Student: How does a minibinder grip a surface that mixes aromatic rings, charges of both signs and glycine-containing loops, when every polar group it covers must give up water? The target here is a PLAT domain-containing protein: MAIEWSTHVNTDFYGQDGDYKDNTEKVEFKSGREIEYLKNSLPKKKHTVNLWLKDTGTAKVDGKTEFQHFLDWYETTAKSGTVPCNLTDIITGSGTKQYKVKVTGWTGLRHKEVSLELTEA

The starting binder has 85 residues: GKKKVRLKKGKKSFVYDKDKKPVTIEYTETQKNLNGEKTIEFKLTAKGKLKKIKKKLKKAIKATKDLYGKNVKYFLENMLDILNQ

Predicted structure:
Amino acid sequence: MAIEWSTHVNTDFYGQDGDYKDNTEKVEFKSGREIEYLKNSLPKKKHTVNLWLKDTGTAKVDGKTEFQHFLDWYETTAKSGTVPCNLTDIITGSGTKQYKVKVTGWTGLRHKEVSLELTEA
Amino acid sequence: GKKKVRLKKGKKSFVYDKDKKPVTIEYTETQKNLNGEKTIEFKLTAKGKLKKIKKKLKKAIKATKDLYGKNVKYFLENMLDILNQ
């Protein structure tokens, strides 16, 4: 069952790249021959995006910064990216799609630039 | 909510050395959306004492808000935080 994005965290994603999740499977025989076929008729898409989150002591809601709220949501609600989340379609900017959200890293001080992998569920 | 995810390609760099080397801050960003592609380019080189470098950086942050967008501003504010450490 899909979850909702944290109400304390913005969704102003900006993208770096798009890709397809691997949608093929390969079988190899003793002769060295291979057969490759589609796993699904409609491949799932994967996007690498960034998000700026506030992380300064002067900008807290309920005792936490936006970045702290995001980490809590990610760990507890999104279960480290294993649970699909409802988000606006990031390609078109309209409509809803379900994405598994995986944090791939962050950097910065008062402004955390968080790198995310969004995989269509 | 926002209208669209903006695709970005670019380079971010920050070079600072307390031994009076020039501080170079570079930022480039290419944004793509349904209406086309735009490139945002920003470069700041500063020399001298840390106080003077910070002053130039603060001035650049103030000037970039509407010209270069929030991504450059946030990057520059992070750099100022590094210099204040």
């Amino acid at each position: 069952m899909a979850i909702e994005w944290s109400t304390h965290v913005n969704t102003d994603f900006y993208g770096q790249d798009g890709d397809y999740k691997d949608n093929t499977e390969k079988v190899e025989f003793k002769s060295g021959r291979e057969i490759e076929y589609l796993k699904n008729s409609l491949p799932k898409k994967k996007h690498t995006v960034n998000l700026w989150l506030k992380d300064t002591g002067t900008a807290k809601v309920d005792g936490k910064t936006e970045f702290q709220h995001f980490l809590d949501w990610y760990e507890t609600t999104a279960k480290s990216g294993t649970v699909p989340c409802n988000l606006t379609d990031i390609i078109t900017g309209s409509g809803t799609k379900q994405y598994k959200v995986k944090v791939t890293g962050w950097t910065g001080l008062r402004h955390k630039e968080v790198s995310l992998e969004l995989t269509e569920a | 909510g926002k209208k669209k995810v903006r695709l970005k390609k670019g380079k971010k760099s920050f070079v600072y050395d307390k031994d009076k080397k020039p501080v170079t801050i570079e930022y480039t960003e290419t944004q793509k959306n349904l209406n086309g592609e735009k490139t945002i380019e920003f470069k700041l080189t500063a020399k001298g004492k840390l106080k003077k470098i910070k002053k130039k950086l603060k001035k650049a942050i103030k000037a970039t808000k509407d010209l270069y967008g929030k991504n450059v501003k946030y990057f520059l504010e992070n750099m100022l935080d590094i210099l204040n450490q």

Tutor: It needs to match shape and chemistry together. All the structures and binding effects we discuss are computed, so none amounts to an experimental result. Each mutant is built from the best design so far, the reference, and compared with it. Replacements are always in the binder.

Student: What comes of methionine in place of Val5, serine in place of Arg6 and serine in place of Asn78?

Tutor: Val5 and Arg6 only graze the target, while Asn78, in the binder's second helix, hydrogen-bonds to the backbone of target Leu109, Arg110 and His111. The mutant is predicted to bind more weakly, with no reliable placement. Serine may be too short to reach that backbone, though its effect is not isolated.

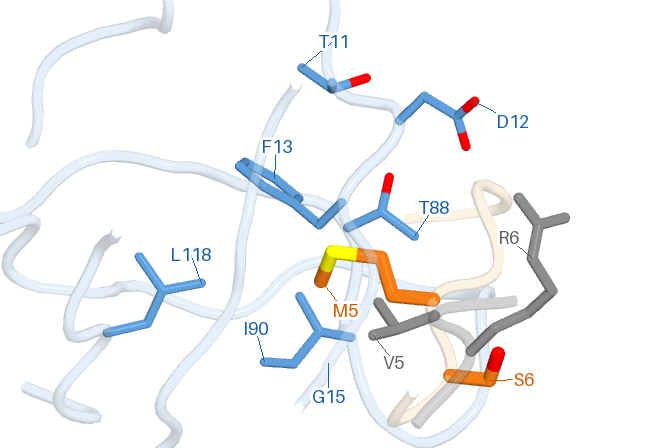
Methionine in place of Val5 and serine in place of Arg6 near target Phe13 and Gly15, with old side chains gray, new ones orange and target residues blue. Here and below, any dashes link polar atoms that lie close in one sampled model; only those that persist from model to model count as bonds in the text.

Student: And arginine in place of Lys2, histidine in place of Lys9 and alanine in place of Glu77?

Tutor: The lysines make little contact, but Glu77 lies against target Arg110 and hydrogen-bonds to His111. This one is expected to bind far more weakly. Its position is uncertain, but alanine's inability to make that bond is a plausible cause.

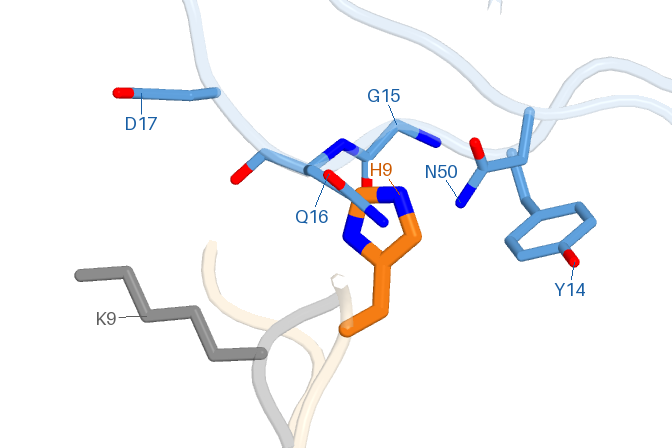
Histidine in place of Lys9, near target Gln16 and Asp17.

Student: What about glutamate in place of Arg6, phenylalanine in place of Lys8, aspartate in place of Glu77 and leucine in place of Asn78?

Tutor: Of these, only Glu77 and Asn78 engage firmly, around target His111. The prediction is that it binds much more weakly. No clear pose emerges; shortening one side chain and removing the other's amide probably disrupts their hydrogen bonds.

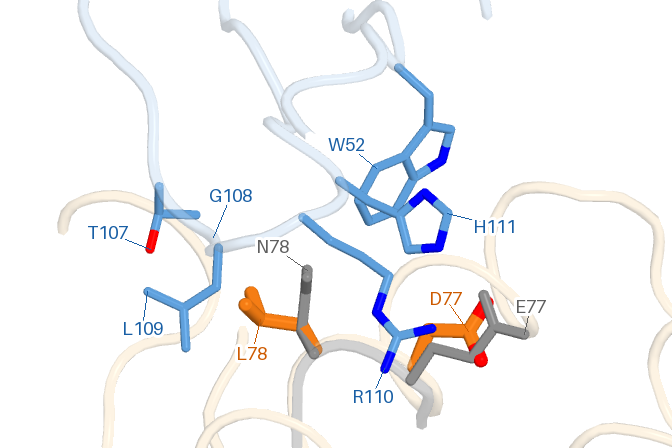
Leucine in place of Asn78 and aspartate in place of Glu77, near target Arg110 and His111.

Student: Suppose we have glutamine in place of Arg6, arginine in place of Lys9, glutamine in place of Tyr74 and proline in place of Phe75?

Tutor: Tyr74 rests on target Trp52 and His111, and Phe75 brushes Trp52. The mutant is modelled as binding far more weakly, without a settled position. Losing the rings could matter, as could proline's tendency to break helices.

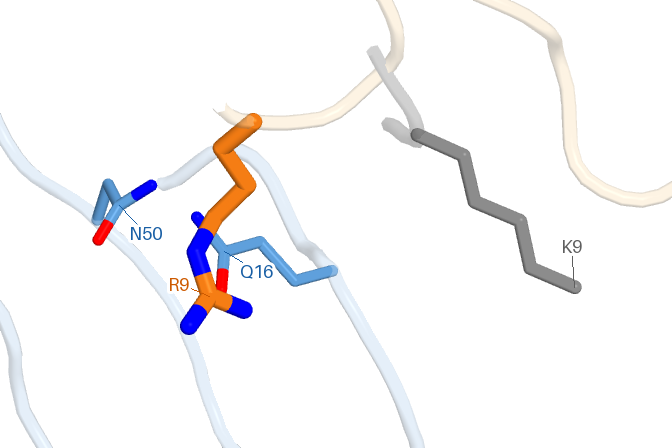
Arginine in place of Lys9, near target Gln16 and Asn50.

Student: How about threonine in place of Lys12, serine in place of Glu77 and glutamine in place of Asp81?

Tutor: Lys12 forms a salt bridge with target Glu113, and Asp81 with target Arg110, which Glu77 also touches. This mutant is predicted to bind far more weakly. Its contacts are unresolved, but neutral side chains presumably forfeit that charge pairing.

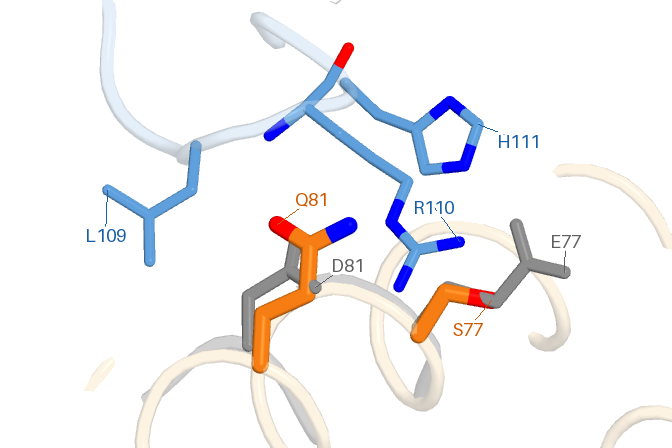
Glutamine in place of Asp81 and serine in place of Glu77, near target Arg110 and His111.

Student: And valine in place of Lys70, methionine in place of Glu77 and glutamate in place of Asp81?

Tutor: Lys70 pairs with target Asp12, and both acids meet target Arg110. It is computed to bind much more weakly, with no dependable pose. Glutamate preserves the charge at 81, so the lost charges at 70 and 77 seem likelier causes.

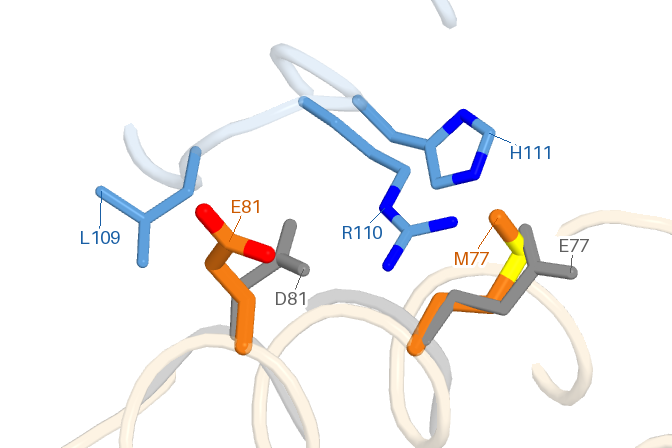
Glutamate in place of Asp81 and methionine in place of Glu77, near target Leu109 and Arg110.

Student: What happens with tryptophan in place of Arg6, phenylalanine in place of Tyr74, lysine in place of Glu77 and aspartate in place of Gln85?

Tutor: Tyr74 and Glu77 both contact target His111; the others skim the surface. The mutant is expected to bind far more weakly. Its placement is unclear, though lysine at 77 could repel target Arg110.

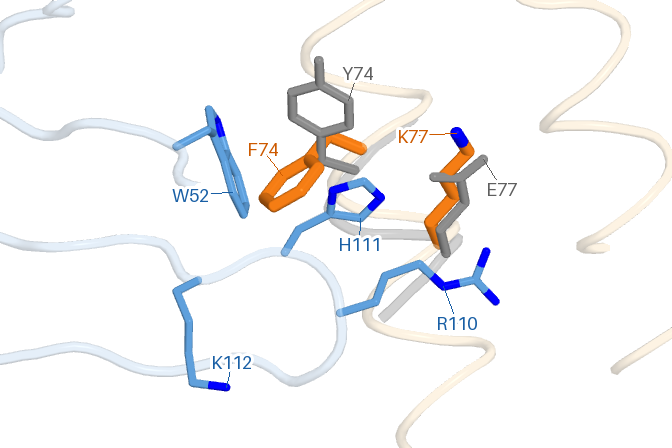
Phenylalanine in place of Tyr74 and lysine in place of Glu77, near target Trp52 and Arg110.

Student: And phenylalanine in place of Arg6, glycine in place of Leu7 and aspartate in place of Glu77?

Tutor: Leu7 sits against target Gly15, which Arg6 grazes, and Glu77 bonds to target His111. The prediction has it binding more weakly, with no trustworthy arrangement. Glycine removes packing and aspartate shortens the acid's reach, so either may contribute.

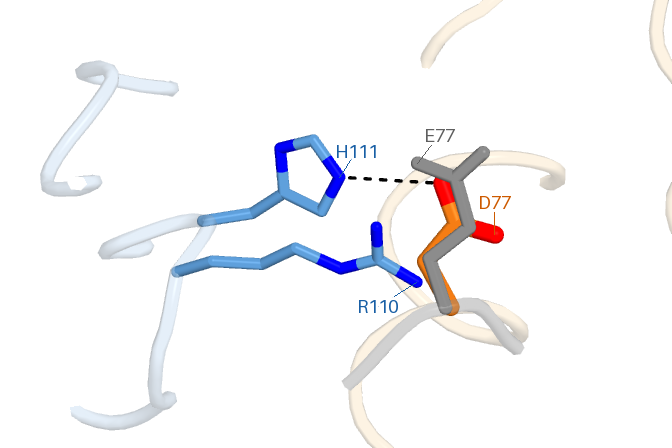
Aspartate in place of Glu77, near target Arg110 and His111.

Student: What of tryptophan in place of Lys12, leucine in place of Phe75 and phenylalanine in place of Asn78?

Tutor: On the target, these respectively pair with Glu113, brush Trp52 and bond to the backbone around Arg110. The mutant is predicted to bind much more weakly. Its contacts cannot be assigned, but bulky rings probably substitute poorly for the polar links.

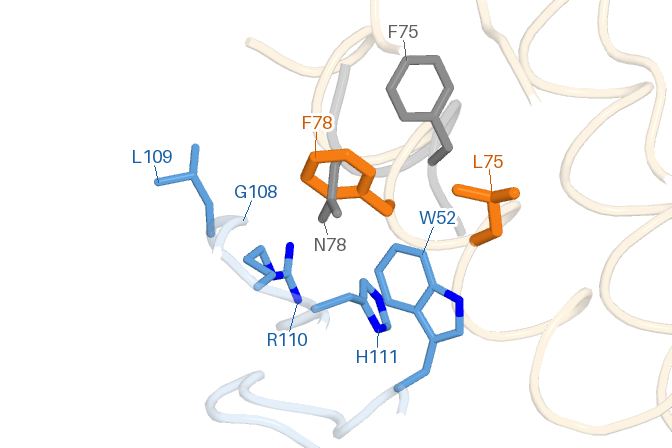
Phenylalanine in place of Asn78 and leucine in place of Phe75, near target Trp52 and His111.

Student: How about isoleucine in place of Leu7, isoleucine in place of Lys11, leucine in place of Phe42 and aspartate in place of Asn78?

Tutor: Only Leu7 and Asn78 have steady contacts, at target Gly15 and around Arg110. This is modelled as binding far more weakly, in no definite orientation. Aspartate resembles asparagine in shape, but its side chain cannot donate hydrogen bonds to backbone carbonyls, which may explain the loss.

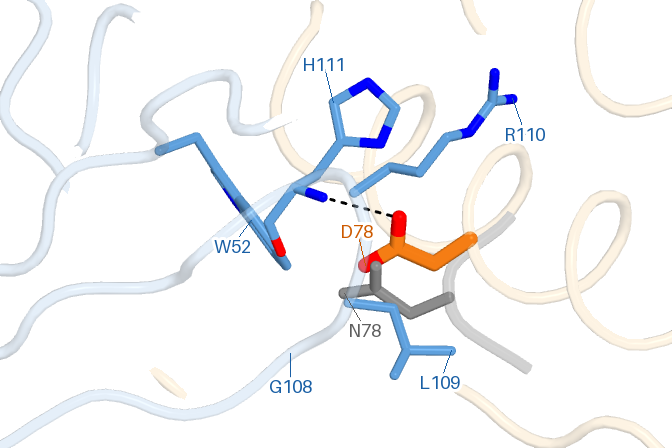
Aspartate in place of Asn78, near target Leu109, Arg110 and His111.

Student: And alanine in place of Gly10, glycine in place of Glu37 and arginine in place of Lys70?

Tutor: Only Lys70 has a steady partner, target Asp12. The mutant is predicted to bind more tightly and takes over from the starting design as the reference. The pose shifts: Ala10 rests on target Tyr14 and makes backbone hydrogen bonds with Gly15 and Asp17. Arg70 keeps the salt bridge and adds a hydrogen bond to target Asn10, while Gly37 has no lasting contact. Binder Lys8 now pairs with target Asp12, though some helix contacts disappear. Alanine may steady the strand and arginine offers more hydrogen-bond donors, but their contributions cannot be separated.

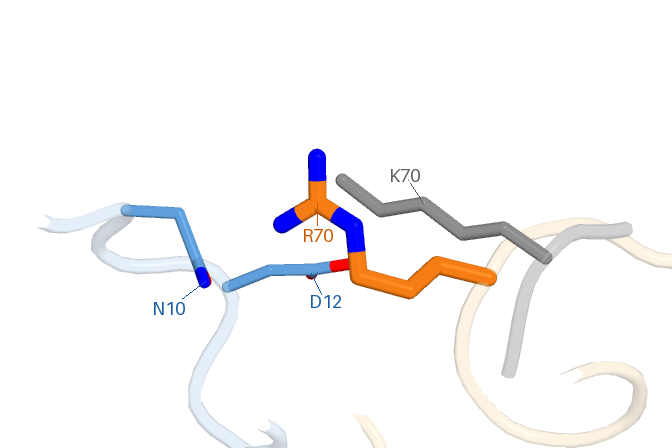
Arginine in place of Lys70, near target Asn10 and Asp12.

Student: What about proline in place of Lys4, leucine in place of Arg6, tryptophan in place of Leu7 and arginine in place of Glu77?

Tutor: Lys4 and Arg6 now lie by target Ile91, Leu7 nestles among target Phe13, Tyr14 and Val49, and Glu77 still bonds to His111. The mutant is expected to bind far more weakly, with no convincing pose. Tryptophan may crowd its neighbours, and arginine may repel target Arg110.

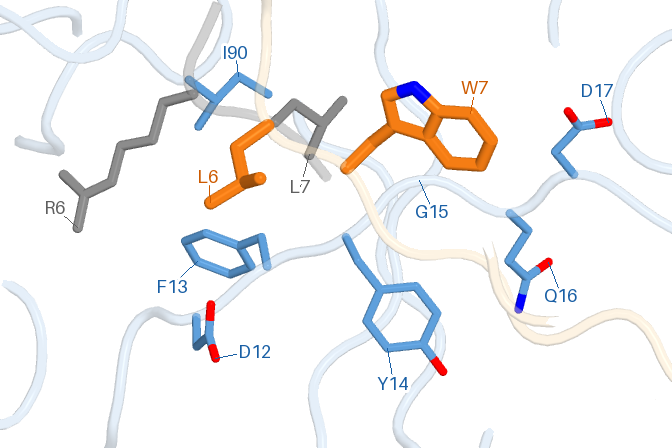
Tryptophan in place of Leu7 and leucine in place of Arg6, near target Phe13, Tyr14 and Ile90.

Student: And glutamine in place of Lys12, aspartate in place of Glu77 and threonine in place of Ile82?

Tutor: Lys12 engages target Tyr14, Tyr20 and Glu113, Glu77 holds target His111, and Ile82 skims target Leu109. It is computed to bind much more weakly. The geometry is uncertain, but a lost salt bridge and a shorter acid are reasonable suspects.

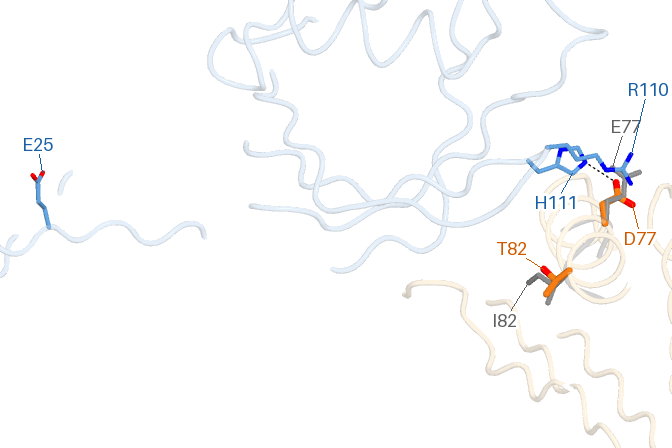
Aspartate in place of Glu77 and threonine in place of Ile82, near target Arg110 and His111.

Student: Suppose we have glutamate in place of Lys8, threonine in place of Ala10, isoleucine in place of Lys11 and arginine in place of Tyr74?

Tutor: The first three pair with target backbone at Gly15 and Asp17, and Tyr74 covers target Trp52, Lys54 and His111. The prediction is that it binds far more weakly, with no firm placement. Like charges may be responsible: glutamate would face target Asp12, and arginine target Lys54.

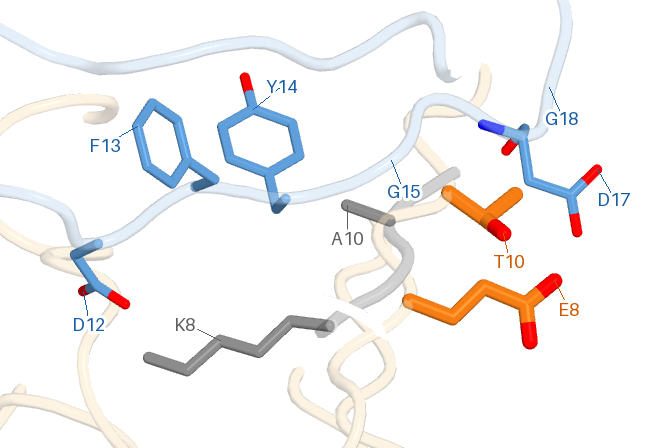
Glutamate in place of Lys8 and threonine in place of Ala10, near target Asp12, Tyr14 and Gly15.

Student: What comes of leucine in place of Lys9, phenylalanine in place of Pro22, leucine in place of Ala46 and isoleucine in place of Lys73?

Tutor: Lys9 grazes target Gly15, and the rest lack steady contacts. This mutant is modelled as binding more tightly and becomes the reference. Leu9 lies along target Gly15, Gln16 and Asp17, binder Thr30 and Lys38 gain polar links to that aspartate, and binder Val5 meets target Ile91. Leucine may cover this loop better. The other replacements stay off the target, so contacts do not explain any part they play.

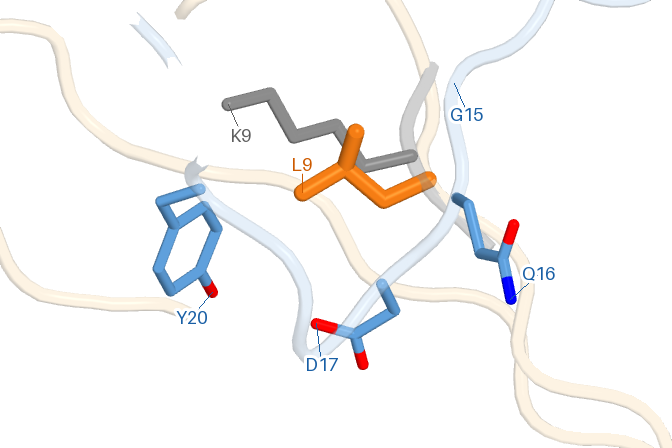
Leucine in place of Lys9, near target Gly15, Gln16 and Asp17.

Student: And glutamine in place of Val5, arginine in place of Lys12 and leucine in place of Lys38?

Tutor: Their target partners are Ile91 for Val5, Tyr14 and Glu113 for Lys12, and Asp17 for Lys38. The mutant is predicted to bind more weakly. Arg12 retains the salt bridge but not the hydrogen bond to Tyr14, Gln5 makes only glancing contact, and binder positions 30 and 38 release Asp17. These losses may add up.

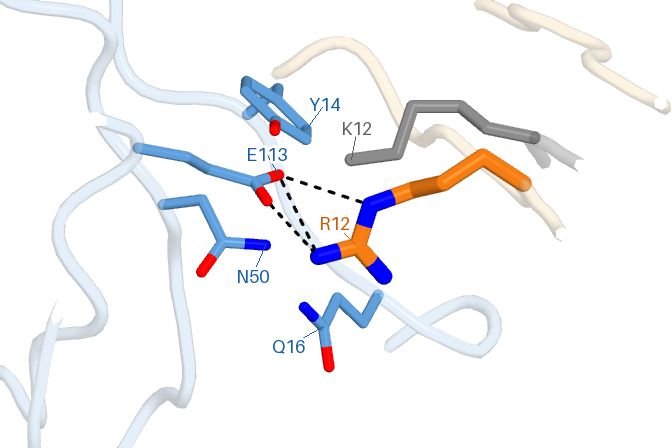
Arginine in place of Lys12, near target Tyr14 and Glu113.

Student: How about methionine in place of Val5, serine in place of Arg6 and phenylalanine in place of Tyr74?

Tutor: Val5 and Arg6 hold the target loop around Ile91, and Tyr74 covers target Trp52, Lys54 and His111. This is expected to bind more tightly and becomes the reference. Phe74 keeps those partners, suggesting the hydroxyl is dispensable, while Met5 and Ser6 touch only lightly. Binder Arg70 gains bonds to target Glu66 and the Trp52 backbone, and binder Leu34 meets target Thr92, perhaps offsetting lost links to target Ile90 and Asp17. Met5 and Ser6 also appear in the first mutant, which points to Ser78 as the trouble there, although the background differs.

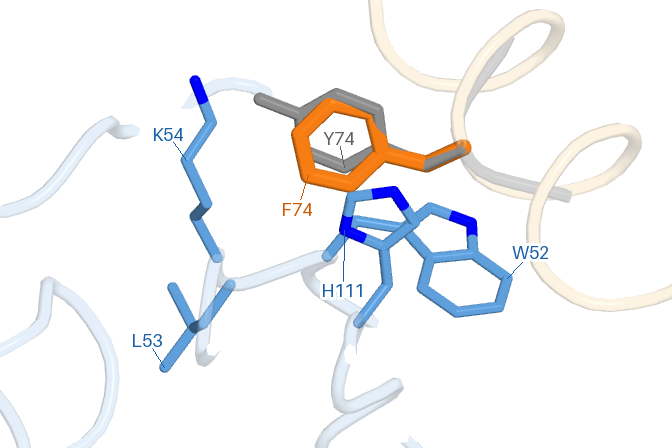
Phenylalanine in place of Tyr74, near target Trp52, Lys54 and His111.

Student: Which design leads overall?

Tutor: That mutant, predicted to bind far more tightly than the start, with a confidently modelled interface: GKKKMSLKLAKKSFVYDKDKKFVTIEYTETQKNLNGGKTIEFKLTLKGKLKKIKKKLKKAIKATKDLYGRNVIFFLENMLDILNQ

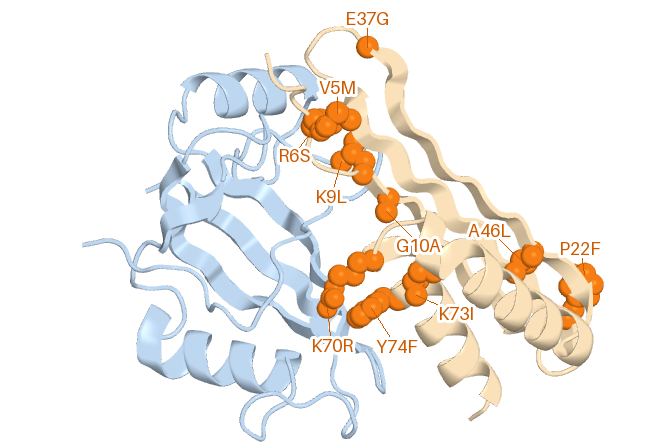
The final complex, with the target pale blue, the binder pale orange and side chains that differ from the start as orange spheres.

Student: So what does this target want from a binder?

Tutor: The predictions favor two gripping surfaces. One is a loop and strand pairing with target backbone at Gly15 and Asp17, with leucines at binder positions 7 and 9, a small alanine at 10, and lysines at 8 and 12 facing target Asp12 and Glu113.

The other is a helix offering arginine at 70 to target Asn10 and Glu66, an aromatic ring at 74 and asparagines at 71 and 78 around target Trp52, and glutamate at 77 and aspartate at 81 by target Arg110 and His111.

Because replacements come in groups, each preference is an inference. Still, the predictions argue against removing or reversing the paired charges, shortening Glu77, replacing Asn78, losing the ring at 74 or putting proline in that helix.